User: The target is an EthD family reductase from Actinomycetes.

Target sequence: MYDIFVLYQRPEDQEDFDKHYRTVHAPLVEAMPLVREFTWGPVAGAGDGTPYLVARMTYATQDDAERSLSSPEGQAAVADLGSFAGAGVLILNSVRTSTWQR

Starting nanobody, numbered sequentially like the target: QVQLQESGGGLVQAGGSLRLSCAASGHTFSLLTVGWFRQAPGKEREFVGAIELADDSTSYADSVKDRFTISRDNAKNTVYLEMNNLKPEDTAVYYCAASRRMGFDTSDERLYDYWGQGTQVTVSS

Predicted structure:
């Protein structure tokens, strides 16, 4: 499995961020091809540099992630970041090791 | 995991042009921020320009504004620095650098965790 994490910095207007994410951004991500799982939620805690919201997109492979992001739907989702994520984002890629599942 | 390789440096006459290339691997290319920095002998490294590949937004240092252009080729996972109307004061080692962060101050060297080895540009008068 190949994960993309998106860590959003705390926005100046949290209500506007939350509304845009839920009503505009999340639907754009849900339209992307090859995504096996998409989850997002608030980050617990406070402090300098603590992210506000974390999202995770799971793919079968890195190649699937690249194909998904290069699709028209992927380009639309990436382009939308400029509409609401002006405080900044950090993007992490991870090849997930599976050790245990129920 | 981001790996960067610069190329295209060399000797050029004042008023001439040169294009540098920065090939990137090991991260989703369209999600990188790529910056160009330069260091002249005996001087501190300084910001030249940057591109956020997600939306193609660019920024430039005032000293190179309107002479240098940053562009990209997604098929080759490559960012270019096109340098025009070169001056002797543009002589430096040029570095490309990459960050997995977007929406931050691209002129801040601390943003960039990945650096190329540098390529020499020499502008003769």
């Amino acid at each position: 499995m190949y994960d993309i994490f998106v860590l959003y910095q705390r926005p100046e207007d949290q209500e506007d961020f939350d509304k845009h994410y839920r009503t505009v951004h999340a639907p754009l991500v849900e339209a992307m091809p090859l995504v096996r799982e998409f989850t997002w939620g608030p980050v617990a805690g406070a402090g300098d540099g603590t992210p506000y919201l974390v999202a995770r997109m799971t793919y079968a492979t890195q190649d699937d992630a690249e194909r998904s992001l290069s699709s028209p739907e992927g380009q639309a989702a990436v382009a939308d970041l400029g509409s609401f994520a002006g405080a900044g984002v950090l993007i992490l890629n991870s090849v997930r090791t599976s050790t245990w599942q129920r | 995991q981001v790996q960067l390789q610069e190329s295209g440096g060399g000797l050029v006459q004042a008023g001439g042009s040169l294009r540098l290339s920065c090939a990137a691997s090991g991260h989703t290319f369209s999600l990188l921020t790529v910056g160009w920095f330069r260091q002249a002998p005996g001087k501190e490294r300084e910001f030249v320009g940057a591109i956020e590949l997600a939306d193609d937004s660019t920024s430039y240092a005032d000293s190179v504004k309107d002479r240098f252009t940053i562009s990209r080729d997604n098929a080759k996972n490559t960012v270019y620095l096109e340098m025009n109307n070169l001056k002797p004061e543009d002589t430096a080692v040029y570095y490309c650098a990459a960050s997995r962060r977007m929406g931050f101050d691209t002129s801040d060297e601390r943003l960039y965790d990945y650096w190329g080895q540098g390529t020499q540009v020499t502008v003769s008068s």

All structures and effects on binding here come from computational prediction, not laboratory tests.

What does the binder mutation Ala54→Ile do to binding?

Model: It is predicted to impair binding. In CDR2, alanine only grazes target Val78. Isoleucine rests against Val78 and Leu81, but binder Thr28 loses target Leu69 and binder Leu31 loses Val78, so the extra bulk may displace CDR1. The starting design remains the current lead.

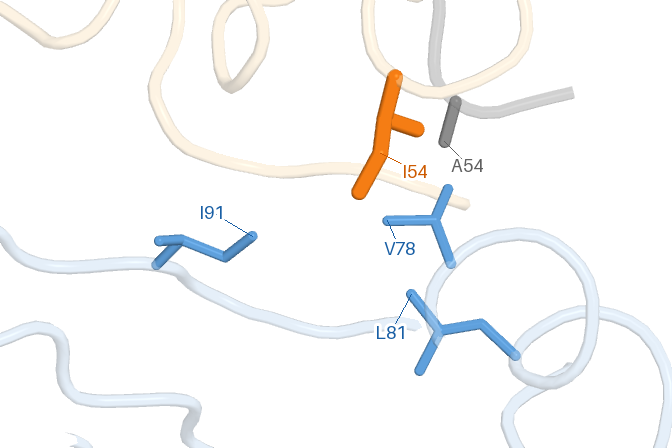
Ala54→Ile beside target Val78, Leu81 and Ile91, with the old side chain gray, the new one orange and target residues blue. These views use one predicted model apiece and draw its polar contacts as dashes; the text goes by what most predictions agree on, which may be fewer bonds.

User: Is Gly103→Leu expected to enhance or reduce affinity?

Model: It is expected to reduce it greatly. This CDR3 glycine skims the target loop from Gly86 to Gly88, and the leucine candidate cannot be placed reliably. There may be no room for a large side chain.

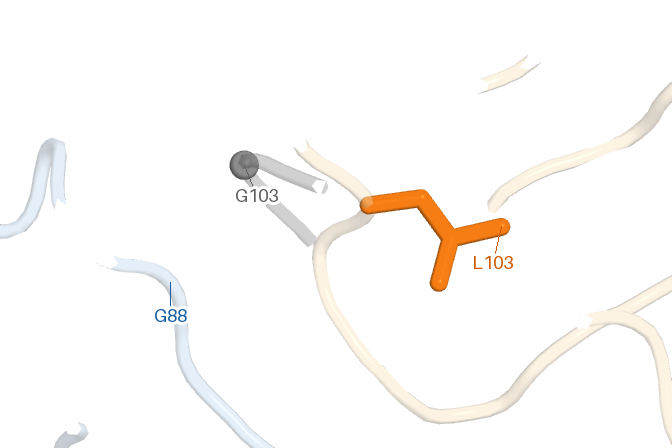
Gly103→Leu, overlaid on the earlier design's pose, near target Gly88.

User: Is Thr28→Tyr likely to harm binding?

Model: Yes, it is predicted to be harmful. In CDR1, threonine touches target Leu69. Tyrosine keeps that contact, reaches target Ile4 and Asn93, and hydrogen-bonds to Tyr2. These added contacts do not explain the decline.

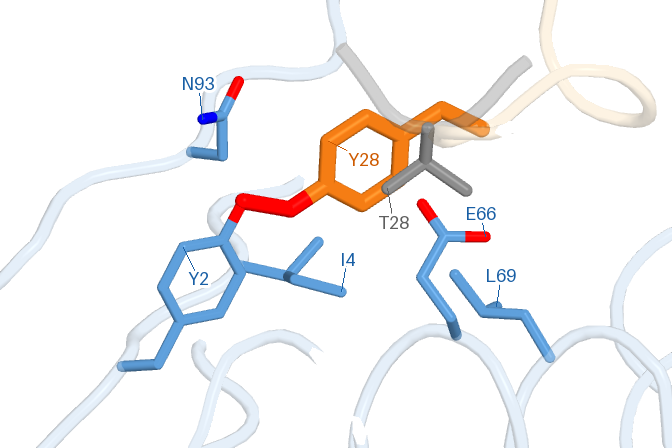
Thr28→Tyr with target Tyr2, Ile4, Leu69 and Asn93.

User: Explain what His27→Tyr does to binding.

Model: Predicted binding is about unchanged. Both rings lie against target Asn93, and this CDR1 position trades a hydrogen bond to Asn93 for one to the target's Ile91 backbone, plausibly an even exchange. Histidine stays.

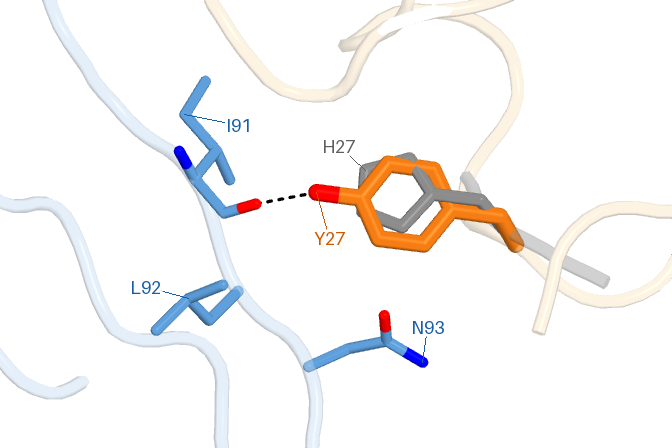
His27→Tyr beside target Ile91, Leu92 and Asn93.

User: Should Leu31→Asn raise or lower affinity?

Model: It is expected to lower it sharply. Leucine in CDR1 sits against a hydrophobic target patch formed by Leu69, Val78 and Ile91. With asparagine, no dependable binding arrangement emerges, probably because a polar amide suits that patch poorly.

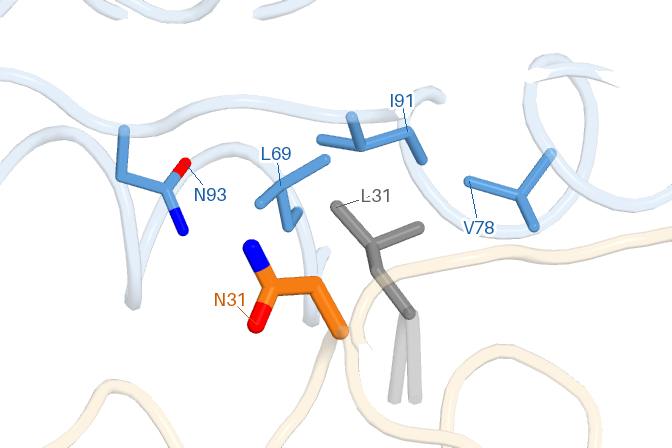
Leu31→Asn with target Leu69, Val78 and Ile91.

User: Is Arg100→Tyr likely to be harmful?

Model: No, it is predicted to be strongly beneficial, and this candidate becomes the current lead. The CDR3 backbone keeps its hydrogen bond to the backbone of target Ile91, and tyrosine also packs against that residue. Binder Ala54 settles onto target Val78, while binder His27 leaves target Asn93. An aromatic ring may suit this hydrophobic strand better than a charged group.

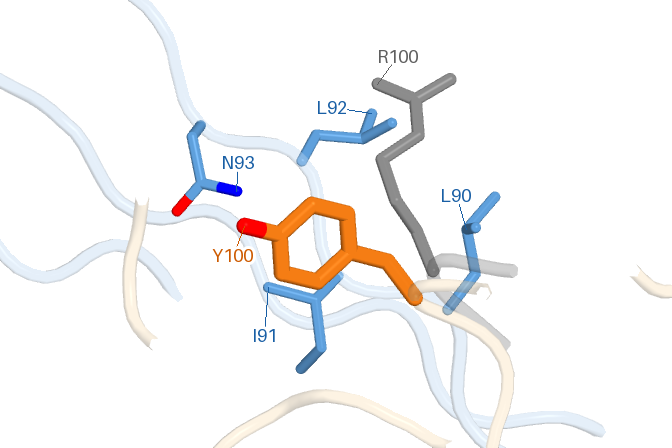
Arg100→Tyr along target Leu90 to Asn93.

User: What does Ala54→Pro do to binding?

Model: It enhances predicted binding and joins Tyr100 in the current lead. Alanine meets only target Val78, whereas proline also meets Ala79 and Gly82, although binder Leu31 loses Val78 and binder Met102 loses target Ile91. The compact ring may fit this helix closely while stiffening CDR2.

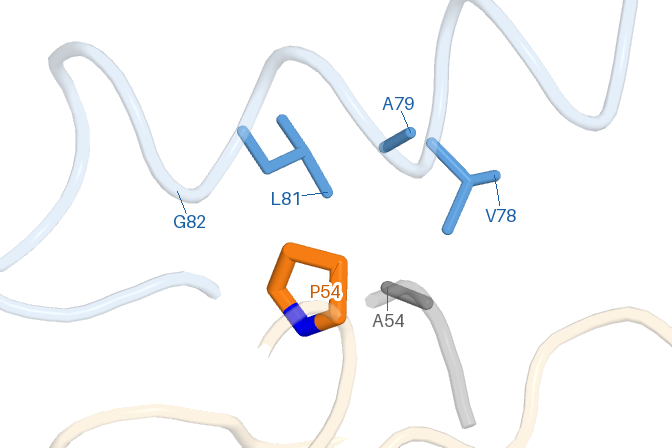
Ala54→Pro with target Val78, Ala79, Leu81 and Gly82.

User: Is Leu32→Arg expected to be affinity-enhancing or affinity-reducing?

Model: Expected to be strongly reducing. This CDR1 leucine lies against target Val89 and Ile91, and arginine retains only Ile91. Placing a charge on these nonpolar strand residues is probably costly.

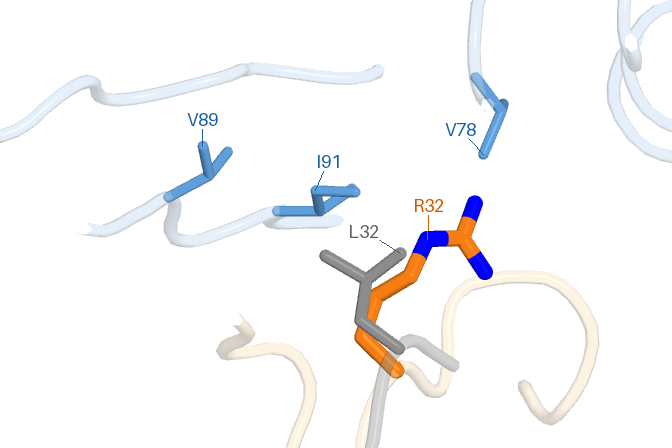
Leu32→Arg near target Val78, Val89 and Ile91.

User: Is Pro54→Tyr likely to hurt binding?

Model: Yes, a large loss is predicted. Tyrosine touches target Leu81 but gives up proline's contacts with Val78, Ala79 and Gly82. Binder Leu31 and Met102 regain their earlier contacts without making up the difference. As with isoleucine, size seems to be the problem.

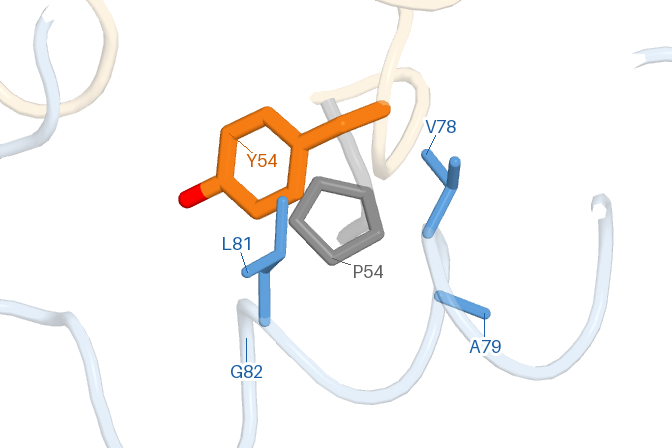
Pro54→Tyr with target Val78, Ala79, Leu81 and Gly82.

User: How does His27→Asn affect binding?

Model: It leaves computed binding much the same. In the current lead, histidine rests on target Gln62, and asparagine does likewise, suggesting the ring is dispensable. The mutation is not kept.

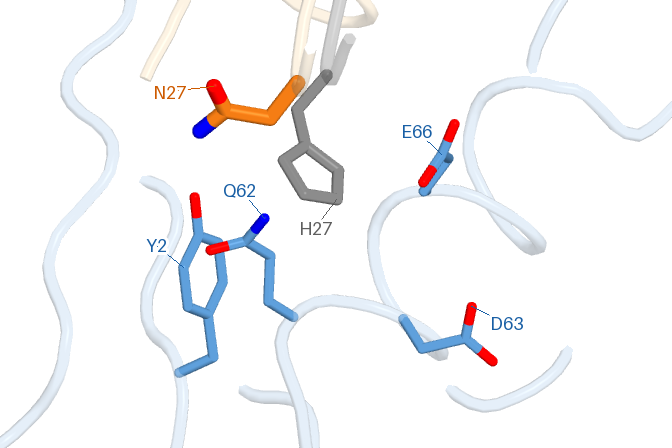
His27→Asn near target Gln62, Asp63 and Glu66.

User: Would His27→Arg strengthen or weaken affinity?

Model: It is expected to weaken it greatly. Arginine keeps the contact with target Gln62, adds Glu66 and forms a salt bridge with Asp63, while binder Thr28 gains a backbone hydrogen bond to Glu66. These contacts look favorable and leave the loss unexplained.

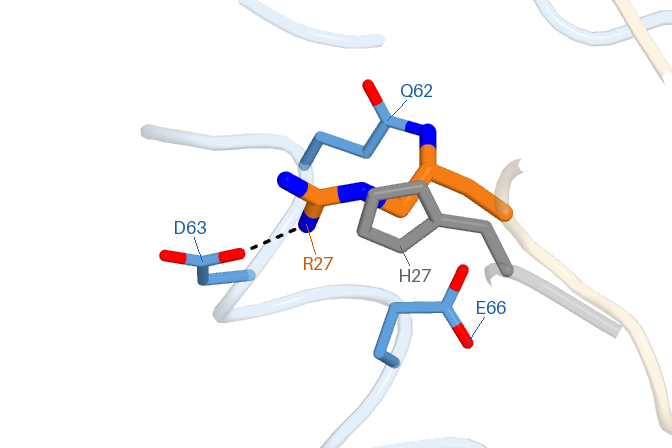
His27→Arg with target Gln62, Asp63 and Glu66.

User: Is Phe29→Tyr likely to harm binding?

Model: No, it is predicted to help, and it enters the current lead. In CDR1, phenylalanine contacts target Tyr2, Glu66 and Leu69. Tyrosine stays against the latter two and hydrogen-bonds to Tyr2 and Gln62, while binder Pro54 gains target Leu81. The added hydroxyl probably anchors the ring to its polar neighbors.

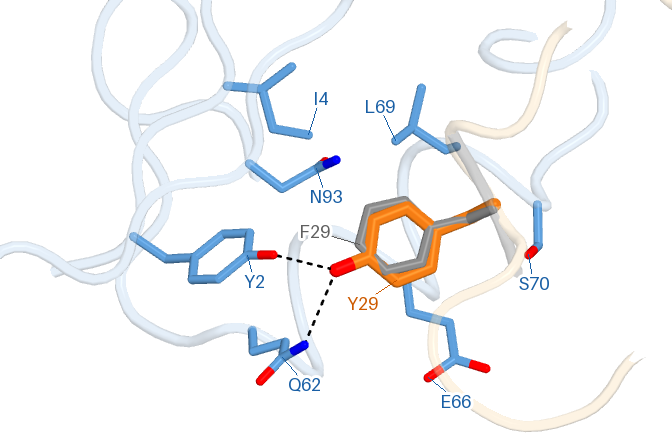
Phe29→Tyr among target Tyr2, Gln62, Glu66 and Leu69.

User: Explain what Tyr100→Leu does to binding.

Model: It impairs modelled binding. The backbone hydrogen bond to target Ile91 survives, and binder Met102 gains packing against target Val89. The contacts offer no clear cause, but hydrophobicity alone seems insufficient to replace tyrosine.

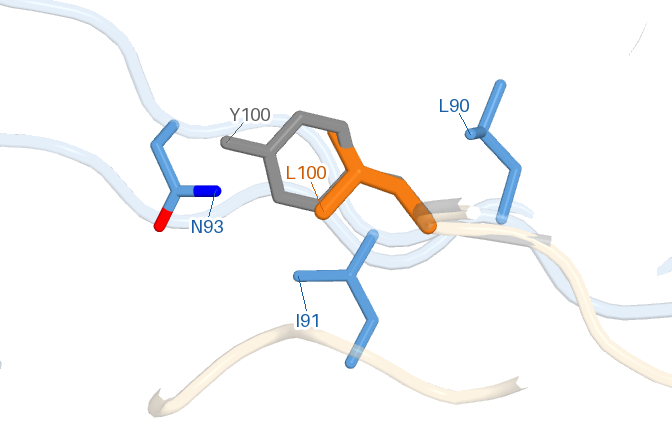
Tyr100→Leu beside target Leu90, Ile91 and Asn93.

User: Is Pro54→Arg expected to enhance or reduce affinity?

Model: A large reduction is expected. Proline now touches target Val78 and Leu81, whereas arginine touches Val78 and Gly82. Binder Asp55 loses Gly82, and binder Met102 loses target Ala85. Again, a bigger side chain appears to disturb the fit against the helix.

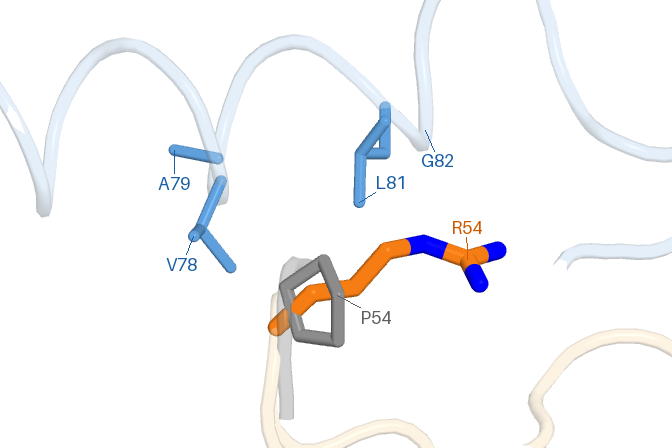
Pro54→Arg with target Val78, Leu81 and Gly82.

User: Is Leu32→Tyr likely to be harmful?

Model: Yes, predicted binding falls steeply. Tyrosine keeps target Ile91 but trades Val89 for Val78. Binder Ser30, Pro54 and Asp55 lose target Ile91, Leu81 and Gly82, respectively. Together with the arginine result, this suggests a site suited to leucine's size and nonpolar character.

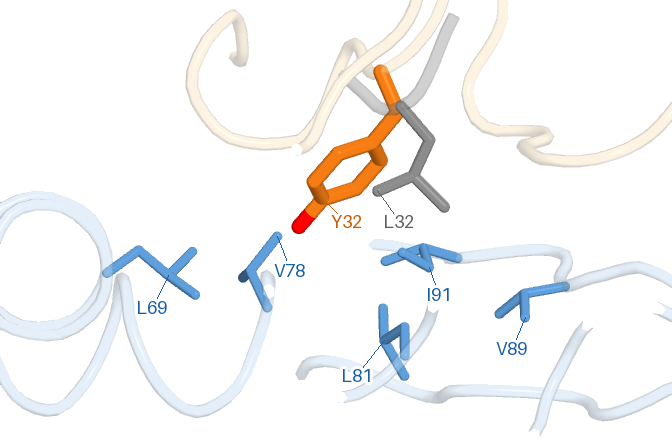
Leu32→Tyr among target Val78, Leu81, Val89 and Ile91.

User: What does Phe104→Val do to binding?

Model: It is predicted to impair it. The CDR3 phenylalanine covers target Gln9, Gly88 and Val89, while valine makes no lasting contact, presumably because it is too short. Binder Met102 also shifts its packing from target Ala85 to Val89.

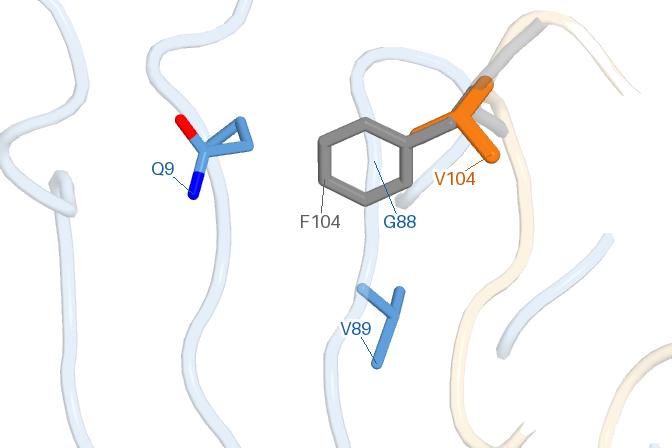
Phe104→Val near target Gln9, Gly88 and Val89.

User: Should His27→Ser raise or lower affinity?

Model: It is expected to do neither, so histidine stays. Histidine touches and hydrogen-bonds to target Gln62, while serine hydrogen-bonds to both Gln62 and Glu66. Target Val89 gains packing from binder Met102 and loses it from binder Leu32, so the changes may cancel.

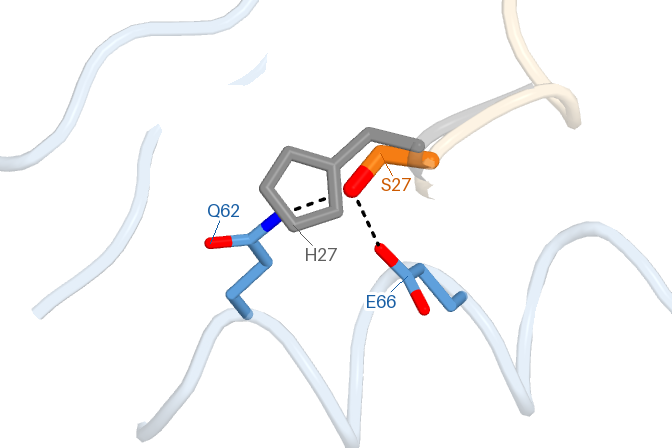
His27→Ser beside target Gln62 and Glu66.

User: Which design is best overall, and what does this target want from a binder?

Model: The best carries Phe29→Tyr, Ala54→Pro and Arg100→Tyr. It is predicted to bind far better than the start, with a confidently modelled interface.

Its sequence: QVQLQESGGGLVQAGGSLRLSCAASGHTYSLLTVGWFRQAPGKEREFVGAIELPDDSTSYADSVKDRFTISRDNAKNTVYLEMNNLKPEDTAVYYCAASYRMGFDTSDERLYDYWGQGTQVTVSS

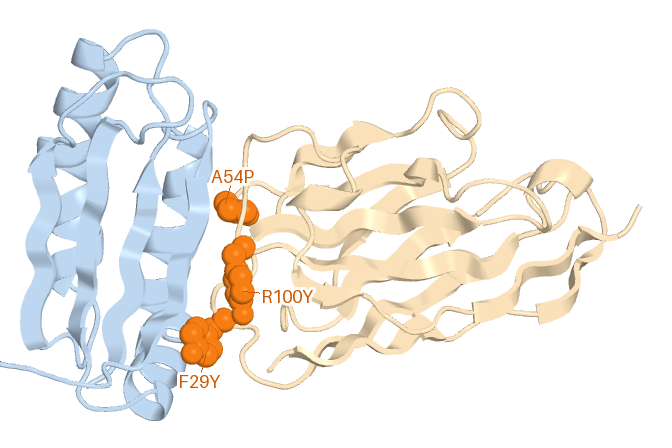
The final complex, with the target pale blue, the binder pale orange and side chains that differ from the start as orange spheres.

The predictions favor a CDR3 that pairs backbone to backbone with the target strand, through binder Tyr100 to target Ile91 and binder Met102 to target Val89. In that loop they prefer tyrosine at 100, tiny glycine at 103 and a large ring at 104.

In CDR1, they favor leucines at 31 and 32 near the target's hydrophobic patch, and tyrosine at 29 to combine packing with hydrogen bonds. Position 27 tolerates histidine, tyrosine, asparagine or serine. In CDR2, position 54 does best with compact proline against the target helix.

They argue against bulk at binder positions 28, 54 and 103, a polar amide at 31, a charged or larger residue at 32, a short one at 104, and arginine at 27. Extra contacts alone, even a salt bridge, do not ensure better predicted binding.